Side-chain edits in a minibinder against a TfoX N-terminal domain protein

The target is a TfoX N-terminal domain-containing protein from Actinomycetota.

Target sequence: MMPKVSEEAIAEYDAVAAGLESAGVVRGSMFGMPCLKTGKKVLAGMFGDAMTFKLPPEPREKALALPGVEAFDPGMGRPMKEWVVIPLTQSAVWPDYAAEALEYVAG

Starting binder: SKLETLVQAAIMLYERFEEEGGELPKEDPEEVDRMFKRVLREGDERVFRRAFRLLVRLMRKNPGYTREVRRYERRVRRKIRRLLGN

The two are predicted to dock like this:
Amino acid sequence: MMPKVSEEAIAEYDAVAAGLESAGVVRGSMFGMPCLKTGKKVLAGMFGDAMTFKLPPEPREKALALPGVEAFDPGMGRPMKEWVVIPLTQSAVWPDYAAEALEYVAG
Amino acid sequence: SKLETLVQAAIMLYERFEEEGGELPKEDPEEVDRMFKRVLREGDERVFRRAFRLLVRLMRKNPGYTREVRRYERRVRRKIRRLLGN
């Protein structure tokens, strides 16, 4: 069974996407999962009720210091180096980390 | 579910491919996405095997298909055997 995504998580994700439209970020899909893209590059995505973000070292370390934030490990026992998972309980920071991810991926 | 786990493993493999400098050209990312949407919609193991085979075939043509990516691919194949039985 696919993980269910709450209406709250969708609403918060939509707000992040809307906040980056003027910067040229568009909604997309990767492997059937919702994501945010600049050009062909993915900067963030939905993962259950959480969002994932591709971050450079300093913002990544800051994010990992927040409660509930973890390195992204999609069930292989080895986390993906540049990606973090920020849970819905920390969604207030999602817009800031989406902006960080955009700068990293675009720059 | 088994298929959710395997789709996540395929994502990890693709992200490793990108970390190694890989990028699928043209409309190949759209084709991969379409096949995996079908996996998630239908919940069908045979569709997953087909989608995964497509992903690997496309990655193999790319210089980002390094030894590290092949190592991750072998891990995913072991997980497929464990969860789907061959």

All structures and binding effects described here come from computation, not from experiment.

The first variant makes the binder edits A9S and K26E. A9 only grazes target P74 and M76, and K26 grazes target K40. The variant ranks worse than the start, which remains the incumbent, the best design so far. No reliable pose emerges, so contacts cannot explain the loss.

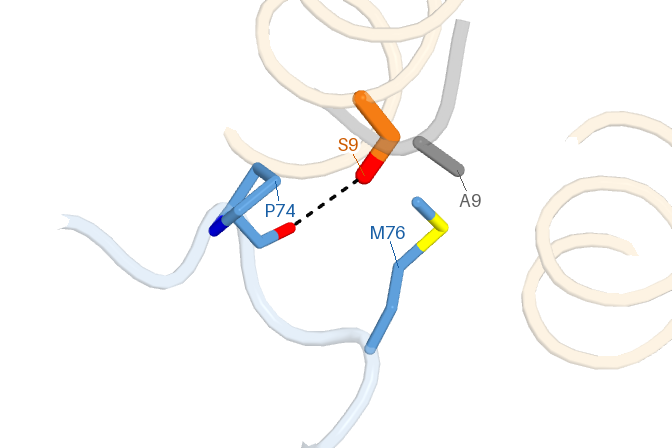
A9S beside target P74 and M76, with the old side chain gray, the new one orange and target residues blue. Only one of the repeated predictions is pictured each time, with dashes for its possible hydrogen bonds; the description keeps to bonds found in a majority of the models.

F36Y and K37L change helix 2, where F36 rests on target F31 and K37 on target G32. Predicted binding is reduced. The pose is uncertain, though a tyrosine hydroxyl may be awkward beside the target's nonpolar ring.

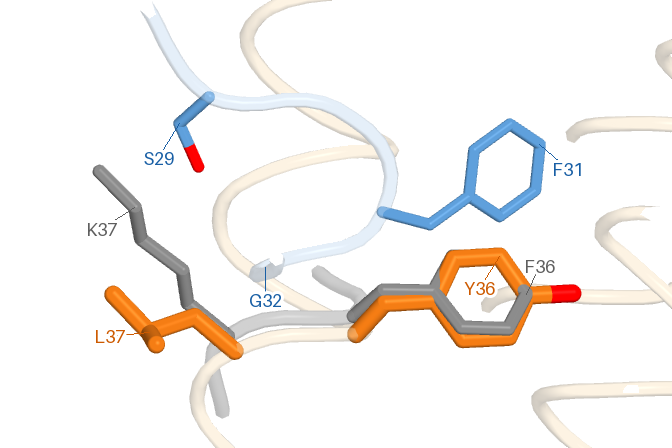
F36Y and K37L laid onto the earlier pose, near target S29, F31 and G32.

Next come E19Q, at a residue that skims target E82, and F36I, again opposite target F31. The pair is predicted to be harmful. Without a dependable pose, either the lost charge or the lost ring could be responsible.

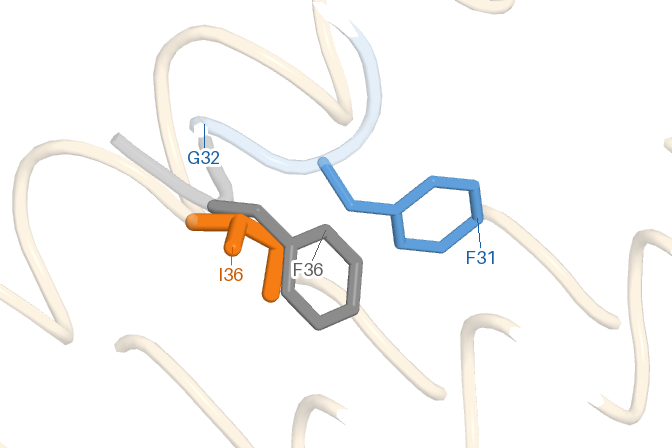
F36I laid onto the earlier pose, near target F31 and G32.

E4Y and I11L alter helix 1. E4 lies against target M1, M2 and P3 and hydrogen-bonds to the M2 backbone, while I11 touches target F31. This variant ranks better and becomes the incumbent. Y4 meets target M2, P3 and M33 and hydrogen-bonds to the G48 backbone, and L11 spans target M30, F31 and M33. Both side chains plausibly cover this methionine-rich surface more fully.

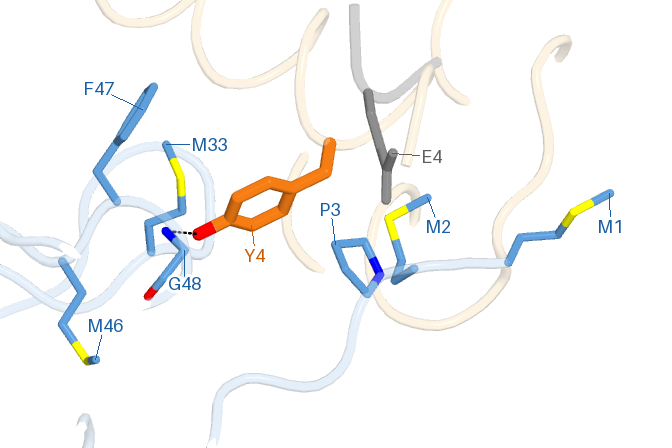
E4Y among target M2, P3, M33, F47 and G48.

P29M replaces a proline with no lasting target contact, and V32L enlarges a residue resting on target F31. Predicted affinity is higher, and both edits are kept. M29 brushes target M30 and F31, L32 stays on F31, and binder V7 and L40 now reach target M33. Snugger packing may help, as may removing proline from a helix.

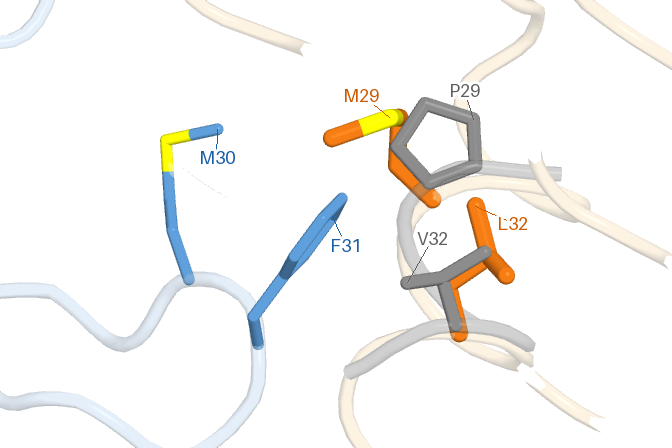
V32L and P29M beside target M30 and F31.

D33L and R75I swap charged residues for nonpolar ones. D33 hydrogen-bonds to target S29 and the backbone of F31 and G32, while R75 bonds to the target M76 backbone and touches R78. The variant ranks far worse. It has no trustworthy pose, but neither new side chain can form hydrogen bonds, a likely cost.

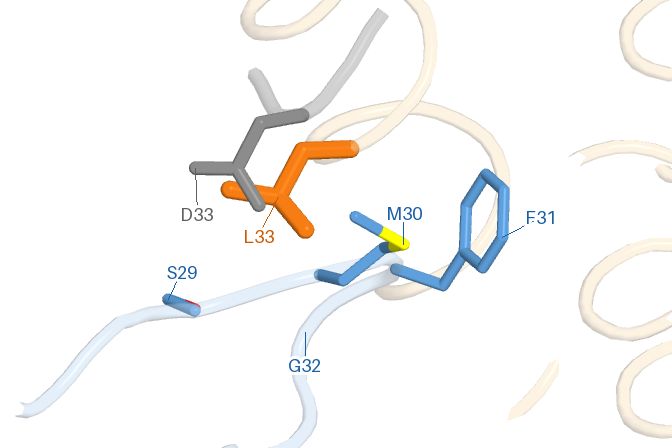
D33L near target S29, M30, F31 and G32.

T5I, E15D and K79L arrive together. T5 skims target P74 and G75, E15 leans on target W83, and K79 lies on target G75 and M76, bonding to the G75 backbone. Predicted binding is improved, and all three carry forward. I5 rests on target P74, L79 stays against G75 and M76, and D15 gains a salt bridge to target K54 and a hydrogen bond to W83. The shorter acid may place its charge better, although its share of the gain is unknown.

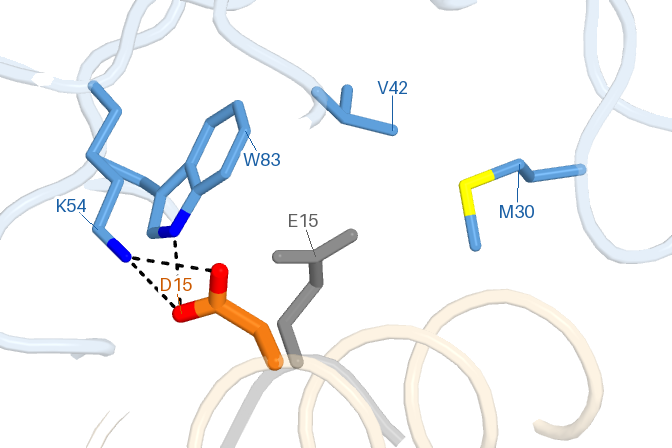
E15D near target M30, V42, K54 and W83.

The next variant carries M12E, D15M and V47T. M12 sits against target F72, M80 and W83, D15 bonds to target K54 and W83, and V47 has no stable contact. By the score it is far inferior. E12 lies against target F72 and P74, and M15 keeps only packing on W83. Putting a charge on a nonpolar patch while removing nearby polar bonds is probably costly.

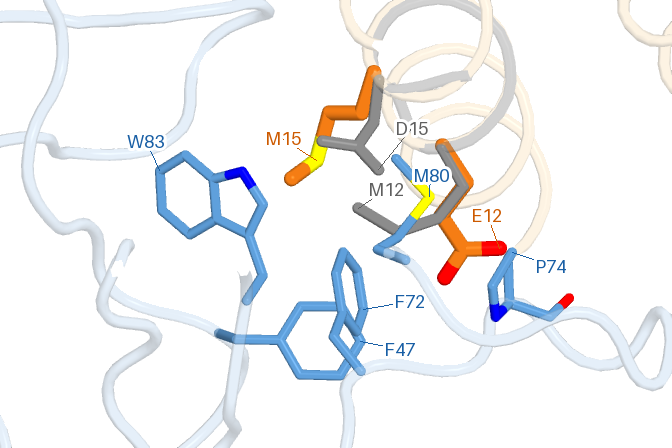
M12E and D15M near target F72, P74, M80 and W83, with the old binder laid onto the new pose.

Y4F, D33K and F36Y follow. Y4 bonds to the target G48 backbone, D33 to the target's S29 to G32 stretch, and F36 touches target F31. Predicted affinity is lower. F4 still packs but loses its hydrogen bond, K33 merely grazes target S29, and Y36 stays on F31. The missing bonds are a likely cause, since lysine cannot accept hydrogen bonds as aspartate does.

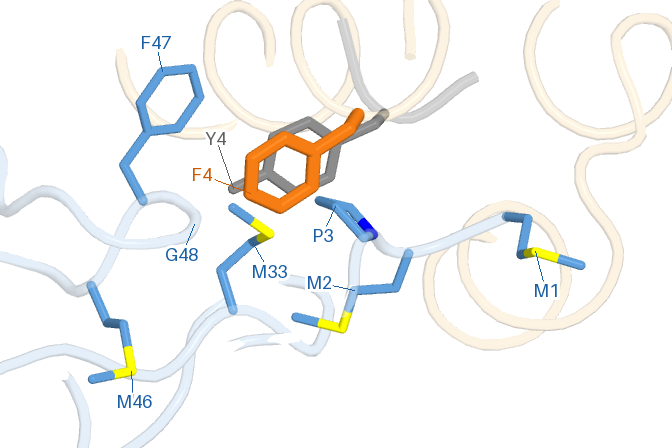
Y4F among target M2, P3, M33, F47 and G48.

D33L returns opposite target S29, F31 and G32, now with Y72I, at a residue touching target M80. The variant ranks worse. I72 retains its contact, while L33 trades hydrogen bonds for packing on target F31. This suggests that nonpolar contact is a poor substitute along that stretch of backbone.

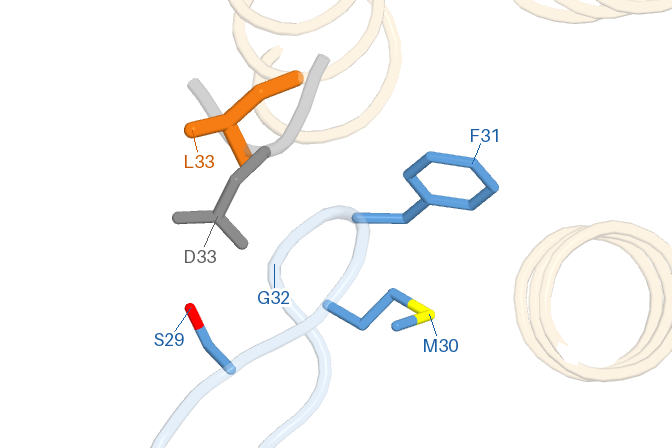
D33L beside the target stretch from S29 to G32.

Y4F is now paired with V39I. Y4 touches target P3, M33 and F47 besides bonding to G48, and V39 has no regular target partner. The edits are predicted to be harmful. F4 keeps the packing without the bond, and I39 gains no contact. That points to the tyrosine hydroxyl, though an indirect effect of I39 remains possible.

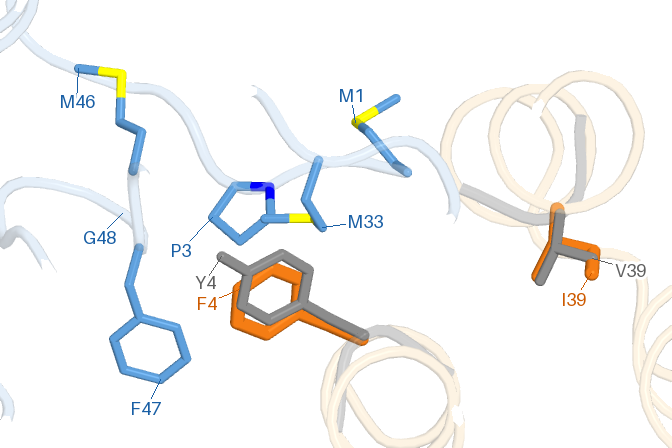
Y4F and V39I, with target P3, M33, F47 and G48.

L11F and D15M change a leucine lying on target M30, F31 and M33 and the aspartate bonded to target K54 and W83. Predicted binding is essentially unchanged, so the incumbent stays. F11 exchanges target M33 for F47, and M15 touches target V42 and W83. New nonpolar contact may offset the lost polar bonds, so D15 appears replaceable in some combinations.

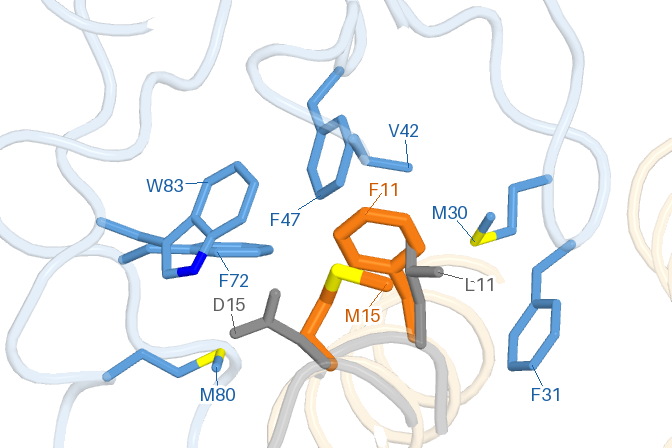
L11F and D15M near target M30, F31, V42, F47 and W83.

D15W, E19Y and K37T come next. D15 and E19 both form salt bridges with target K54, and K37 rests on target G32. Predicted affinity is much lower. W15 lies on target M30, V42 and W83, while Y19 and T37 hardly reach the target. Leaving target K54 without either acid may be the problem, as may tryptophan's bulk.

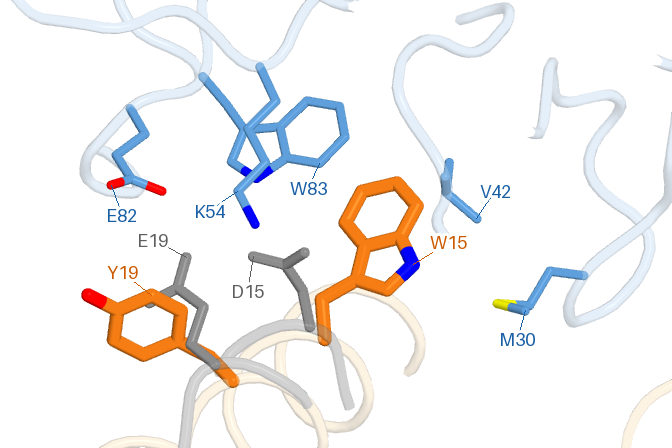
D15W and E19Y near target V42, K54, E82 and W83.

Another variant combines Q8N, E23H and F36V. Q8 touches target M33, F47 and F72, E23 forms a salt bridge with target K40, and F36 meets target F31. It ranks far worse. N8 no longer reaches target M33, H23 touches K40 without the salt bridge, and V36 contacts F31 and G32. Shorter side chains and a lost charge pair could each contribute.

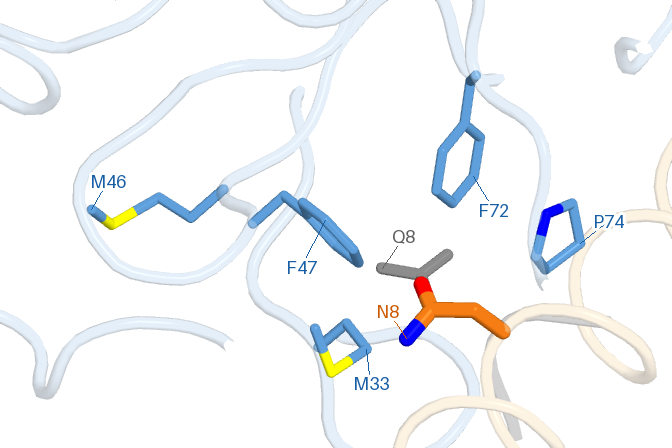
Q8N among target M33, F47, F72 and P74.

I5R, L40F and Y72R alter three helices. I5 touches target P74, L40 touches target M2, G32 and M33, and Y72 touches target M80. The result is inferior by the score. F40 keeps the same partners, R5 bonds to the target P74 backbone, and R72 only brushes M80. The arginines may suit these nonpolar spots poorly.

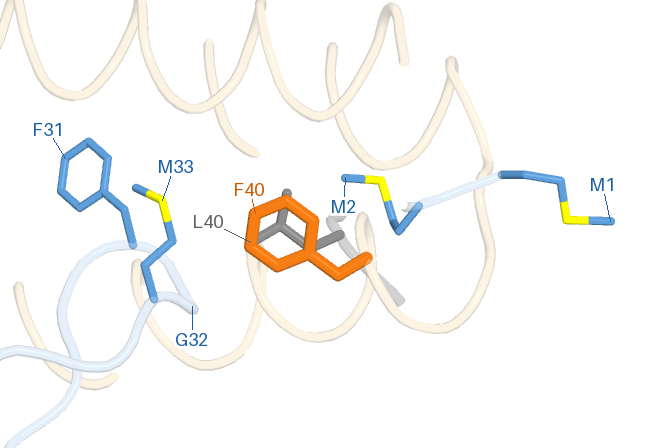
L40F beside target M2, G32 and M33.

E18V changes a residue at the fringe of target K40 and K41, and L79K restores lysine where leucine lies on target G75 and M76. The pair is predicted to be harmless, but offers no gain and is not kept. V18 has no lasting contact and K79 only skims target P74, suggesting that packing at position 79 matters little.

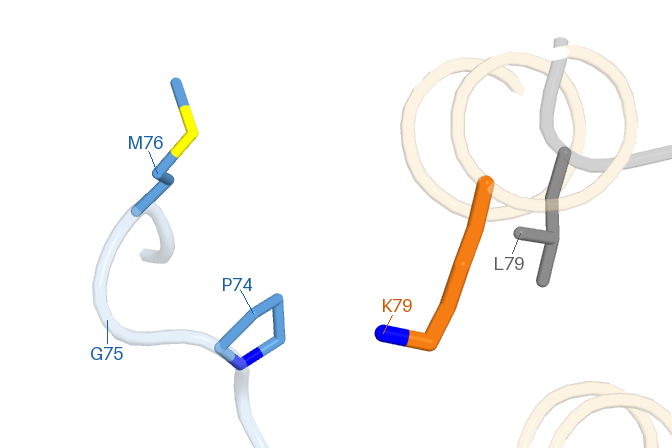
L79K near target P74, G75 and M76.

A9T is combined with K26E. In the incumbent, A9 rests on target P74 and K26 has no stable contact. The variant is superior by the score and takes over. T9 stays on target P74, E26 brushes target K40, and binder M12 gains target T52. K26E also appeared in the lower-ranked A9S variant, so threonine's extra methyl may matter, but the surrounding design has changed too much to be sure.

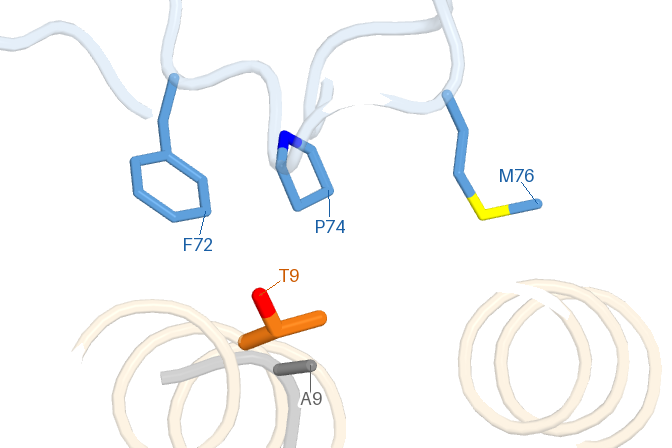
A9T beside target F72, P74 and M76.

D15E and R75K both preserve charge. D15 bonds to target K54 and W83, and R75 lies on target M76 and R78. Predicted binding is greatly reduced. E15 touches target W83 without the salt bridge or hydrogen bond, and K75 keeps only M76. The starting glutamate lacked those bonds too, so its extra methylene probably misplaces the charge, though R75K may share the blame.

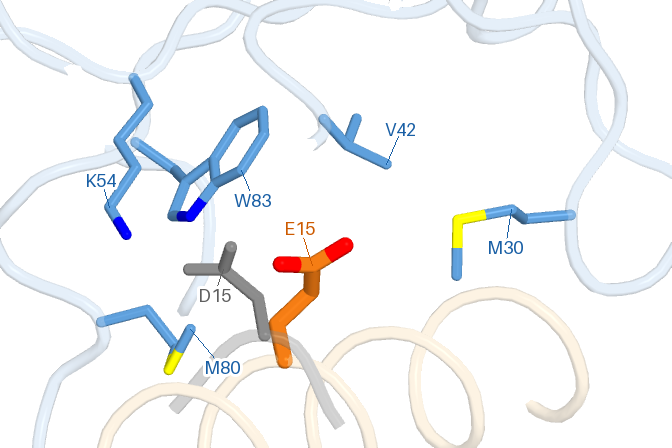
D15E near target V42, K54, M80 and W83.

The best design overall carries E4Y, T5I, A9T, I11L, E15D, K26E, P29M, V32L and K79L. It ranks far better than the start, and its interface is predicted with confidence.

Final binder: SKLYILVQTALMLYDRFEEEGGELPEEDMEELDRMFKRVLREGDERVFRRAFRLLVRLMRKNPGYTREVRRYERRVRRLIRRLLGN

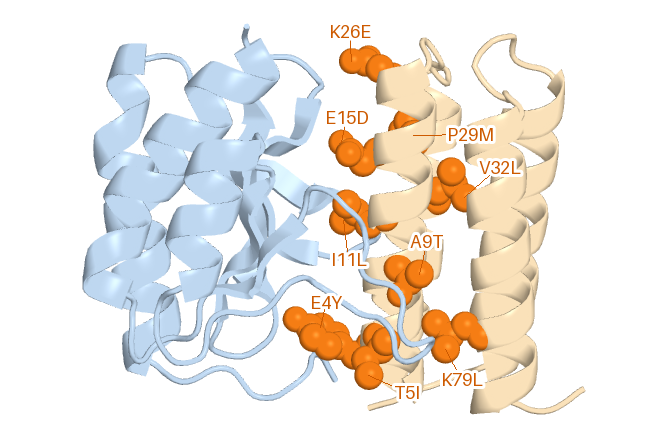
The final complex, with the target pale blue, the binder pale orange and side chains that differ from the start as orange spheres.

The predictions favor a binder that covers two largely nonpolar target patches. Around target M30, F31 and M33, they favor leucine at binder positions 11 and 32, methionine at 29 and phenylalanine at 36. Around target F72, P74, M80 and W83, they favor uncharged packing residues: binder I5, Q8, T9, M12 and Y72. Position 79 seems more tolerant.

They also favor precisely placed polar groups: tyrosine at binder position 4 for the target G48 backbone, aspartate at 33 for target S29 and the neighboring loop backbone, and aspartate at 15, supported by glutamate at 19, for target K54. Edits always came in groups, so advice on single positions is inferred. With that caution, the predictions argue against putting charges on the nonpolar patches, replacing binder D33 or F36, removing the Y4 hydroxyl, lengthening D15 to glutamate, or depriving target K54 of both acidic partners.